# Side-chain replacements in a minibinder against germin-like protein 1

The target is the cupin type-1 domain of germin-like protein 1 from Brassica napus.

Target sequence: FSLGTPGNTTNIISAAVTPGFVAQFPALNGLGISTARLDLAPKGVIPMHTHPGASEVLFVLDGSITAGFISSANSVYVQTLKPGQVMVFPQGLLHFQINAGKTPAAALVTFSSASPGLQILDFALFANTLSTELVSATTFLPPATVK

Starting binder sequence: DEREEMKQQIMGAARIAVNPGASPNMQYQMANSIALAAQMDPELALQAMVEEFVRLGDESLLPRMKKVIRDVYGNEAPGYIARFLKEAAELANQ

The predicted pose of the binder on its target:
């Protein structure tokens, strides 16, 4: 198994995630961990999301990545990371990664679960059966903004 | 189970991304978020968009769904569009 090949970043977010879960890496089965490779072209963005089932460690392989998370105390942790630098995203917390430079960036990520899960903020707020009225009422955003 | 949850998330986002009644910014945000989900499982993302398009039952939305597929898959989109059209037609005939 290898994560040595860069992902295809030619898409609307200019980023790629190459999974190293049990389906791609059967040796992980039963070990309670998983991994992936991130590639971000210049202006590449991994949108705001959570992993309900895992904490995550990010290790920058190349380029420069701005990554951050919002803690349960609503504290903001944002750092611009160079190769060899590490950031941790605690389980369930909102986080993101953005290419901070003008060259391609890459990182290895590892998860404390074989099944980290994925909850994308925009999906949770706008892309389900939750009514516009309830989204507006619970976020205090104008109804026109949540449409 | 996790795969089914992701499929449902993508279907919900696809419905909004192709909805002419949603704001252009909301349509754009959904396409970006589908692109993230598709990085985790590109085949599942295609399946979800096929299933949602058929569920919506409105062929006038086809150009909008093709745009989402171009946004999500970038330079690989032509192959995914061809598969989308075939699989949507097959599913609609069941």
């Amino acid at each position: 198994f290898s994560l040595g090949t860069p992902g295809n970043t030619t898409n609307i977010i200019s980023a790629a995630v190459t999974p190293g879960f049990v389906a791609q890496f059967p040796a992980l089965n039963g070990l309670g961990i998983s991994t992936a490779r991130l590639d971000l072209a210049p202006k590449g963005v991994i949108p705001m999301h959570t992993h309900p089932g895992a904490s995550e460690v990010l290790f920058v392989l190349d380029g420069s990545i701005t990554a951050g998370f919002i803690s349960s105390a609503n504290s903001v942790y944002v750092q611009t990371l160079k190769p060899g630098q590490v950031m941790v995203f605690p389980q369930g917390l909102l986080h993101f990664q953005i290419n901070a430079g003008k060259t391609p960036a890459a990182a290895l990520v590892t998860f404390s679960s074989a099944s980290p899960g994925l909850q994308i903020l925009d999906f949770a707020l706008f892309a389900n059966t939750l009514s516009t009225e309830l989204v507006s009422a619970t976020t205090f955003l104008p109804p026109a903004t949540v449409k | 189970d996790e795969r089914e949850e992701m499929k449902q998330q993508i279907m919900g986002a696809a419905r909004i991304a192709v909805n002419p009644g949603a704001s252009p910014n909301m349509q754009y945000q959904m396409a970006n978020s589908i692109a993230l989900a598709a990085q985790m499982d590109p085949e599942l993302a295609l399946q979800a968009m096929v299933e949602e398009f058929v569920r919506l039952g409105d062929e006038s939305l086809l150009p909008r769904m093709k745009k989402v597929i171009r946004d999500v898959y970038g330079n690989e989109a032509p192959g995914y569009i061809a598969r989308f059209l075939k699989e949507a037609a097959e599913l609609a005939n069941q």

All structures and effects on binding described here are computed, and none is measured.

## Q39D

Binder Q39, on helix 2, lies against target A16 and V17 and forms a hydrogen bond to the V17 backbone. With aspartate in its place, the design comes out behind the starting sequence in the prediction, so the start remains the reference, the best design so far.

D39 touches both residues but loses the hydrogen bond, and binder A37 loses contact with target F123. A likely cause is that charged aspartate, unlike glutamine, has no side-chain donor to offer the target strand.

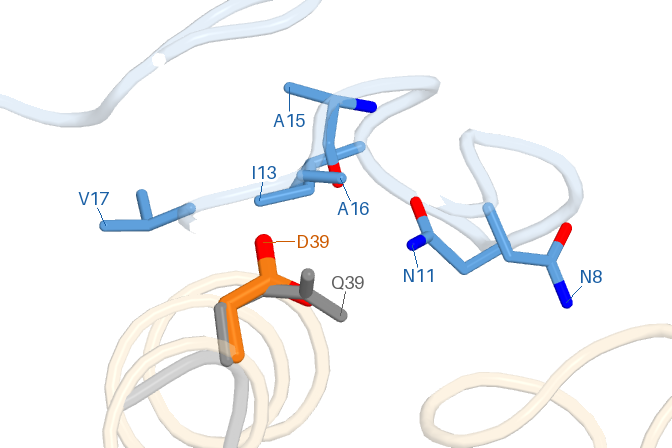
Q39D beside target A16 and V17, with the old side chain in gray, the new one in orange and target residues in blue. Only one of the repeated predictions is pictured each time, with dashes for its possible hydrogen bonds; the discussion ignores those that don't recur across predictions.

## M30A, S33Q and D71E

This design replaces binder M30, which rests on target D122 and F126, binder S33, which meets target F123, and binder D71, which touches target I12 and shares a backbone hydrogen bond with it. Predicted binding is greatly reduced, and the reference stands.

The binder cannot be placed reliably on the target, so there are no new contacts to interpret. Lost nonpolar surface at position 30 and crowding at 33 are plausible causes, but their effects cannot be separated.

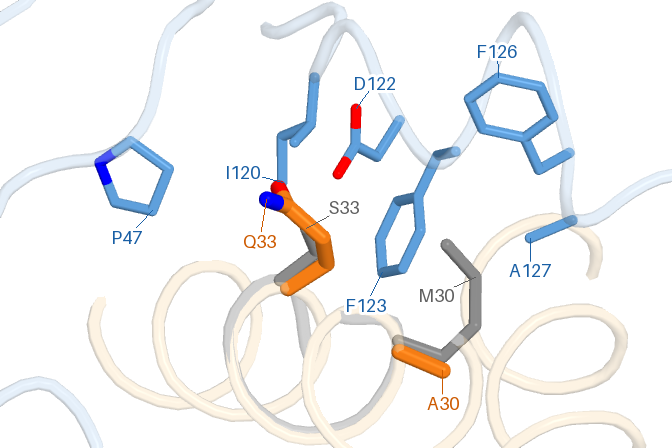
S33Q and M30A with target I120, D122, F123 and F126.

## E2F

On helix 1, binder E2 touches target S115 and hydrogen-bonds to the backbone of G117. Replacing it with phenylalanine leaves predicted binding essentially unchanged, and the reference keeps E2.

The ring lies against target G117 and L118. Nonpolar contact may compensate for the lost hydrogen bond.

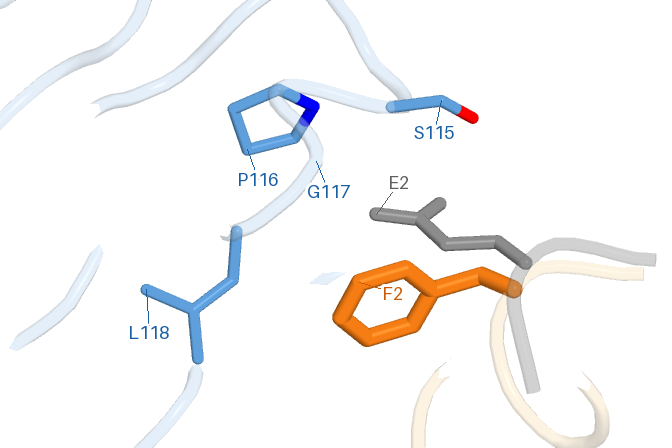
E2F near target S115, G117 and L118.

## M30W

Binder M30, in contact with target D122 and F126, now changes alone, to tryptophan. The modelled interaction gets much weaker, and methionine stays.

W30 keeps both partners and also reaches target F123 and A127. Binder M6, Q29 and M40 gain contacts too, while binder M26 loses target F126. The rigid indole may distort a fit that flexible methionine accommodates. Touching more of the target does not guarantee a better prediction.

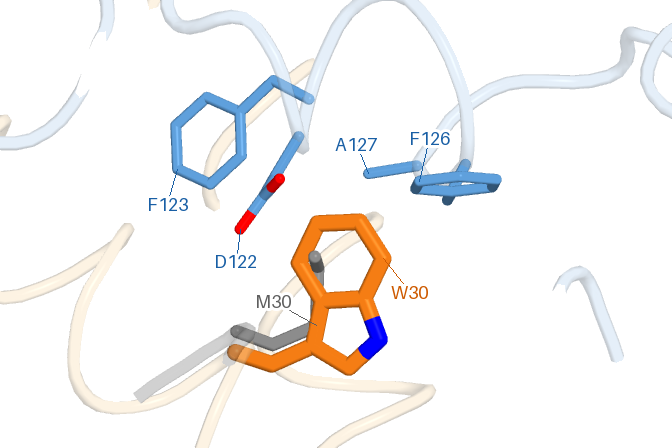
M30W among target D122, F123, F126 and A127.

## G74H

Histidine replaces binder G74, a loop residue that only grazes target T10 and N11. The design falls behind in the prediction and is set aside.

H74 makes fuller contact with both residues, but neighbouring binder N75 loses its hydrogen bond to target N8. The contact that histidine adds may be too little to repay the disturbance to the loop.

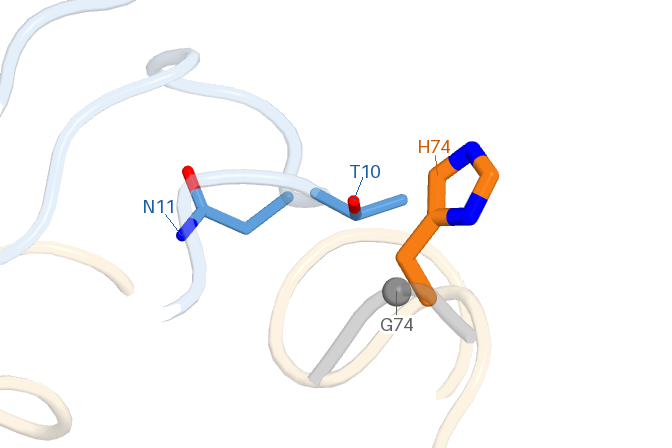
G74H next to target T10 and N11.

## S33G

Binder S33, facing target F123 from helix 2, becomes glycine. Predicted binding is greatly improved, and this design becomes the reference.

G33 itself makes only faint contact with target I120 and F123. Around it, binder Q29 gains a hydrogen bond to target D122 and binder M30 reaches target F123, although binder A37 loses that ring. Glycine usually costs a helix some stability, but removing the side chain here probably lets the neighbouring residues settle more closely on the target.

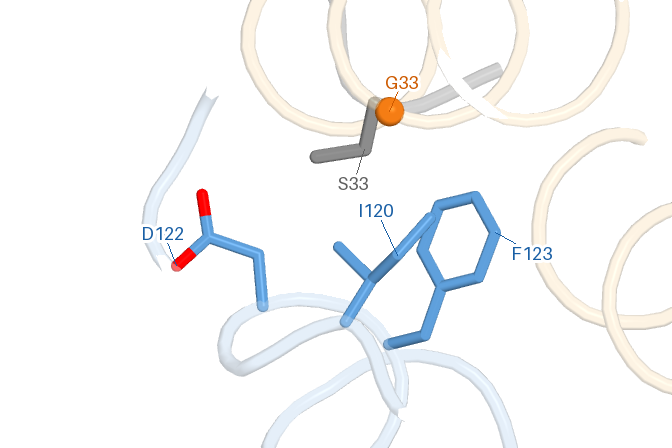
S33G opposite target I120, D122 and F123.

## Q39T

Threonine replaces binder Q39, which contacts target A16 and V17 and bonds to the V17 backbone. The design comes out ahead in the prediction, so T39 joins G33 in the reference.

T39 retains the A16 contact and the hydrogen bond. Target V17 also gains contact with binder L36 and a backbone-to-backbone hydrogen bond with binder M40. Further away, binder Q29 settles against target D122, and binder N32 loses target I12. Threonine is short yet, unlike aspartate, can donate a hydrogen bond, which may draw this end of the helix toward the strand.

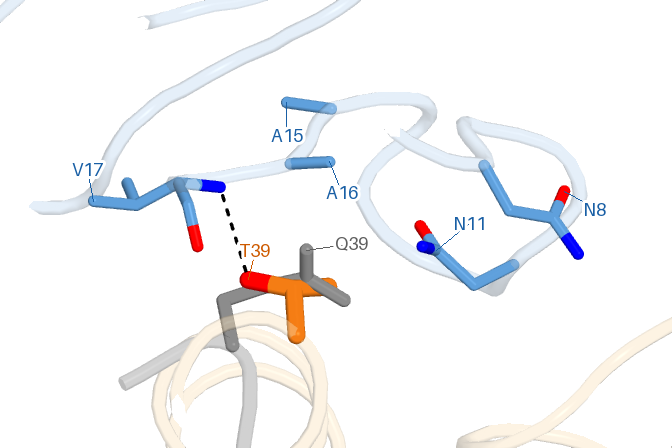
Q39T alongside target A15, A16 and V17.

## G33W, L36E and D71I

In the reference, binder G33 skims target I120 and F123, while binder L36 nestles among target I13, V17, I46, P47 and I120. Binder D71 pairs with the backbone of target I12. Changing them to tryptophan, glutamate and isoleucine makes the modelled interaction far weaker, and none of the replacements is kept.

No dependable structure of the complex emerges. A large ring at 33 and a charge in the nonpolar surroundings of 36 are both chemically suspect, though this design isolates neither.

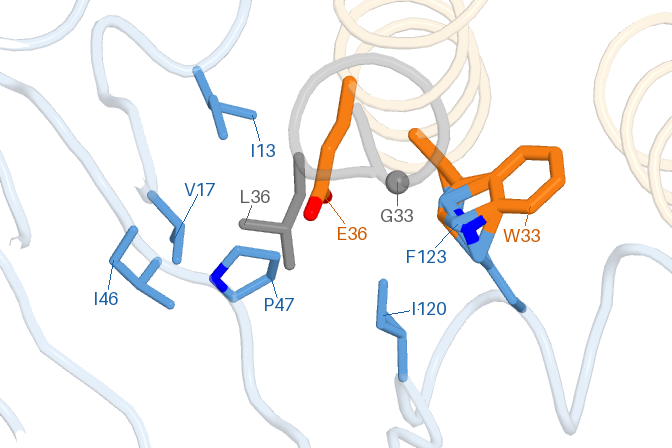
L36E and G33W with target I13, V17, I46, P47, I120 and F123.

## Q9F, M26I and G33V

Binder Q9 touches target F123 and bonds to the L118 backbone, binder M26 spans target F126, V146 and K147, and binder G33 lightly brushes target I120 and F123. With phenylalanine, isoleucine and valine in these places, the design finishes far behind in the prediction and is dropped.

F9 keeps only F123, and I26 only F126. V33 presses against I120 and F123, while binder L36 loses target I46 and the hydrogen bond of binder E2 shifts from target G117 to S115. A missing polar group, shorter reach and renewed bulk at 33 could each contribute.

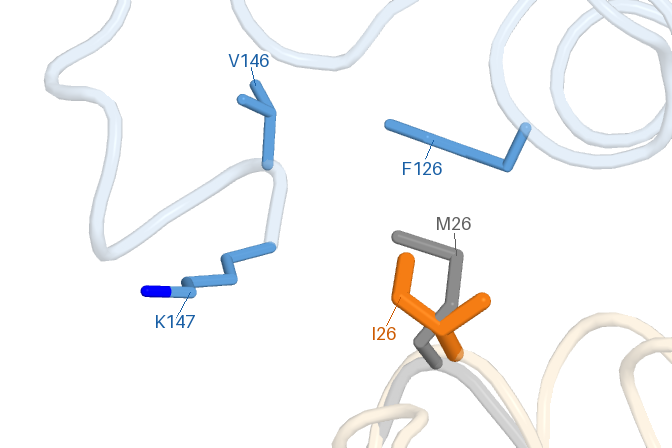
M26I near target F126, V146 and K147.

## A13R

Binder A13, whose methyl group meets target F123, becomes arginine. Predicted binding is sharply reduced, and alanine is retained.

R13 still touches F123, but other parts of helix 1 let go. Binder E2 loses target S115 and its bond to G117, and binder Q9 loses its bond to target L118. This pattern suggests that the long, charged side chain displaces the helix.

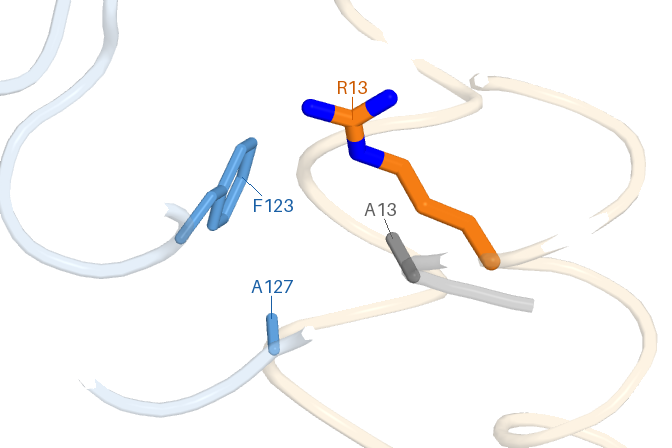
A13R with target F123 and A127.

## D71A

Alanine replaces binder D71, which lies against target I12 and hydrogen-bonds to it. The modelled interaction is about as strong as before, and the reference keeps D71.

A71 preserves both interactions. The hydrogen bond joins the two backbones, which probably explains why the carboxylate is dispensable.

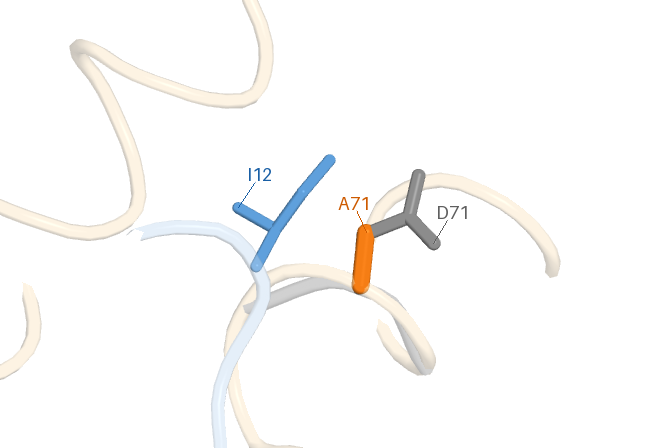
D71A beside target I12.

## I16K

Binder I16, in marginal contact with target F126 and A127, is changed to lysine. The design comes out roughly level in the prediction and is not carried forward.

K16 forms hydrogen bonds to the backbones of target F126 and V146, but target K147 loses its bond with binder S23 and its contact with binder M26. The gains and losses appear to cancel.

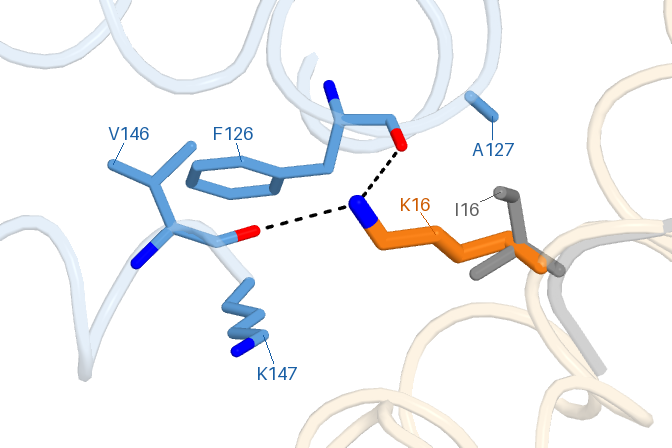
I16K among target F126, A127, V146 and K147.

## Q29R, A31S and G74Y

Binder Q29 touches and hydrogen-bonds to target D122. Binder A31 scarcely reaches target I12, and binder G74 only grazes target T10 and N11. With arginine, serine and tyrosine at these positions, predicted binding is improved, and all three enter the reference.

R29 forms a salt bridge with D122, S31 meets I12, and Y74 lies across T10, N11 and I12. Binder A35 loses its hold on target I13. The bond from binder N75 to target N8 disappears, as it does with H74, so that loss need not be decisive. Charge pairing and broader coverage of the target loop are both plausible benefits, but no single replacement can take the credit.

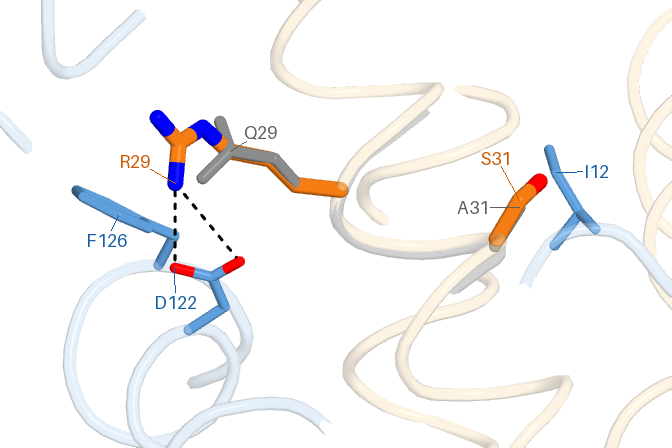
Q29R and A31S with target I12, D122 and F126.

## R15A, S23A and A35I

Binder R15 and S23, which hydrogen-bond to the backbones of target N128 and K147 respectively, both become alanine. Binder A35, just brushing target N11, I12 and I13, becomes isoleucine. The modelled interaction weakens greatly, and the reference stands.

Binder A15 has no lasting target contact, while A23 bonds to K147 through its own backbone. I35 engages N11, I12 and I13, yet target I12 loses its bond to binder D71 and its contact with binder Y74. Binder M26 also loses target K147. Isoleucine may act as a wedge, although the missing R15 bond could matter as well.

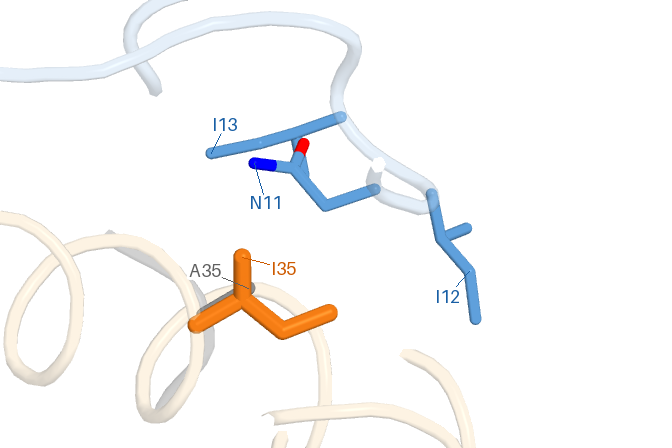
A35I facing target N11, I12 and I13.

## G33S

Serine returns in place of binder G33, which has only slight contact with target I120 and F123. Predicted binding is reduced, so glycine stays.

S33 again rests on target F123, and binder M30 loses that ring, reversing a change seen with S33G. Binder S23 gains a backbone-to-backbone bond with target K147, apparently too little to compensate. The result supports the idea that even a small side chain at 33 hinders its neighbours.

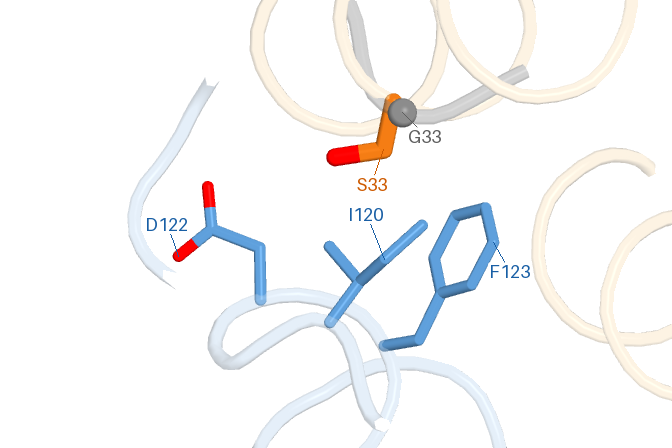
G33S opposite target I120, D122 and F123.

## T39W

Tryptophan replaces binder T39, which touches target A16 and bonds to the V17 backbone. The design comes out far behind in the prediction, and threonine is kept.

W39 contacts target N8, N11 and A16 but loses the V17 bond, as D39 does. Binder A35 regains target I13, whereas binder L36 loses target I13 and V17 and binder M26 loses target V146. The bulky ring probably lifts helix 2 away from the strand.

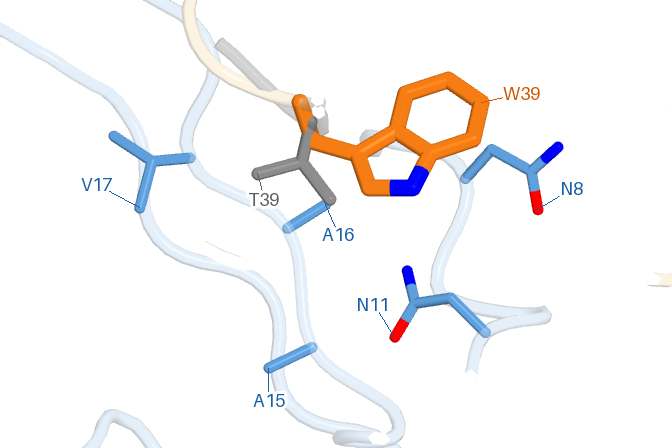
T39W near target N8, N11, A16 and V17.

## The design with Q29R, A31S, S33G, Q39T and G74Y

The best design of the series carries these five replacements. It comes out far ahead of the start in the prediction, and its interface is modelled with confidence.

Final binder sequence: DEREEMKQQIMGAARIAVNPGASPNMQYRMSNGIALAATMDPELALQAMVEEFVRLGDESLLPRMKKVIRDVYYNEAPGYIARFLKEAAELANQ

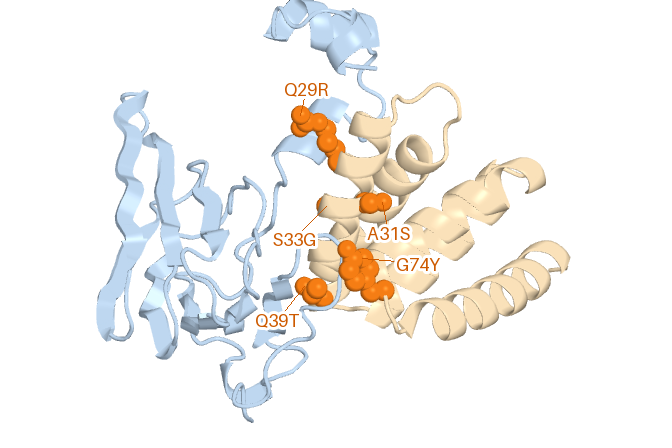
The whole final complex, with the target in pale blue, the binder in pale orange and side chains that differ from the start as orange spheres.

The predictions favor a binder whose helix 2 lies close against the target. The best-supported choices are glycine at 33, opposite target F123, and a compact hydrogen-bonding residue, threonine, at 39 beside target V17. Methionine is strongly preferred to tryptophan at 30. Binder M26, L36 and M40 supply further nonpolar contact, although none is varied alone. Arginine at 29, paired with target D122, is favored as part of a set with serine at 31 and tyrosine at 74.

On helix 1, the predictions favor a small residue at 13, with binder Q9 and R15 bonding to the target backbone. Binder positions 2, 16 and 71 tolerate the single replacements tried, and 71 seems to act mainly through its backbone. The changes to avoid, by these predictions, are added bulk at 13, 30, 33 or 39 and any residue at 39 that gives up the bond to target V17. A charge at 36 and a larger side chain at 35 are also suspect, though only on the evidence of combined replacements.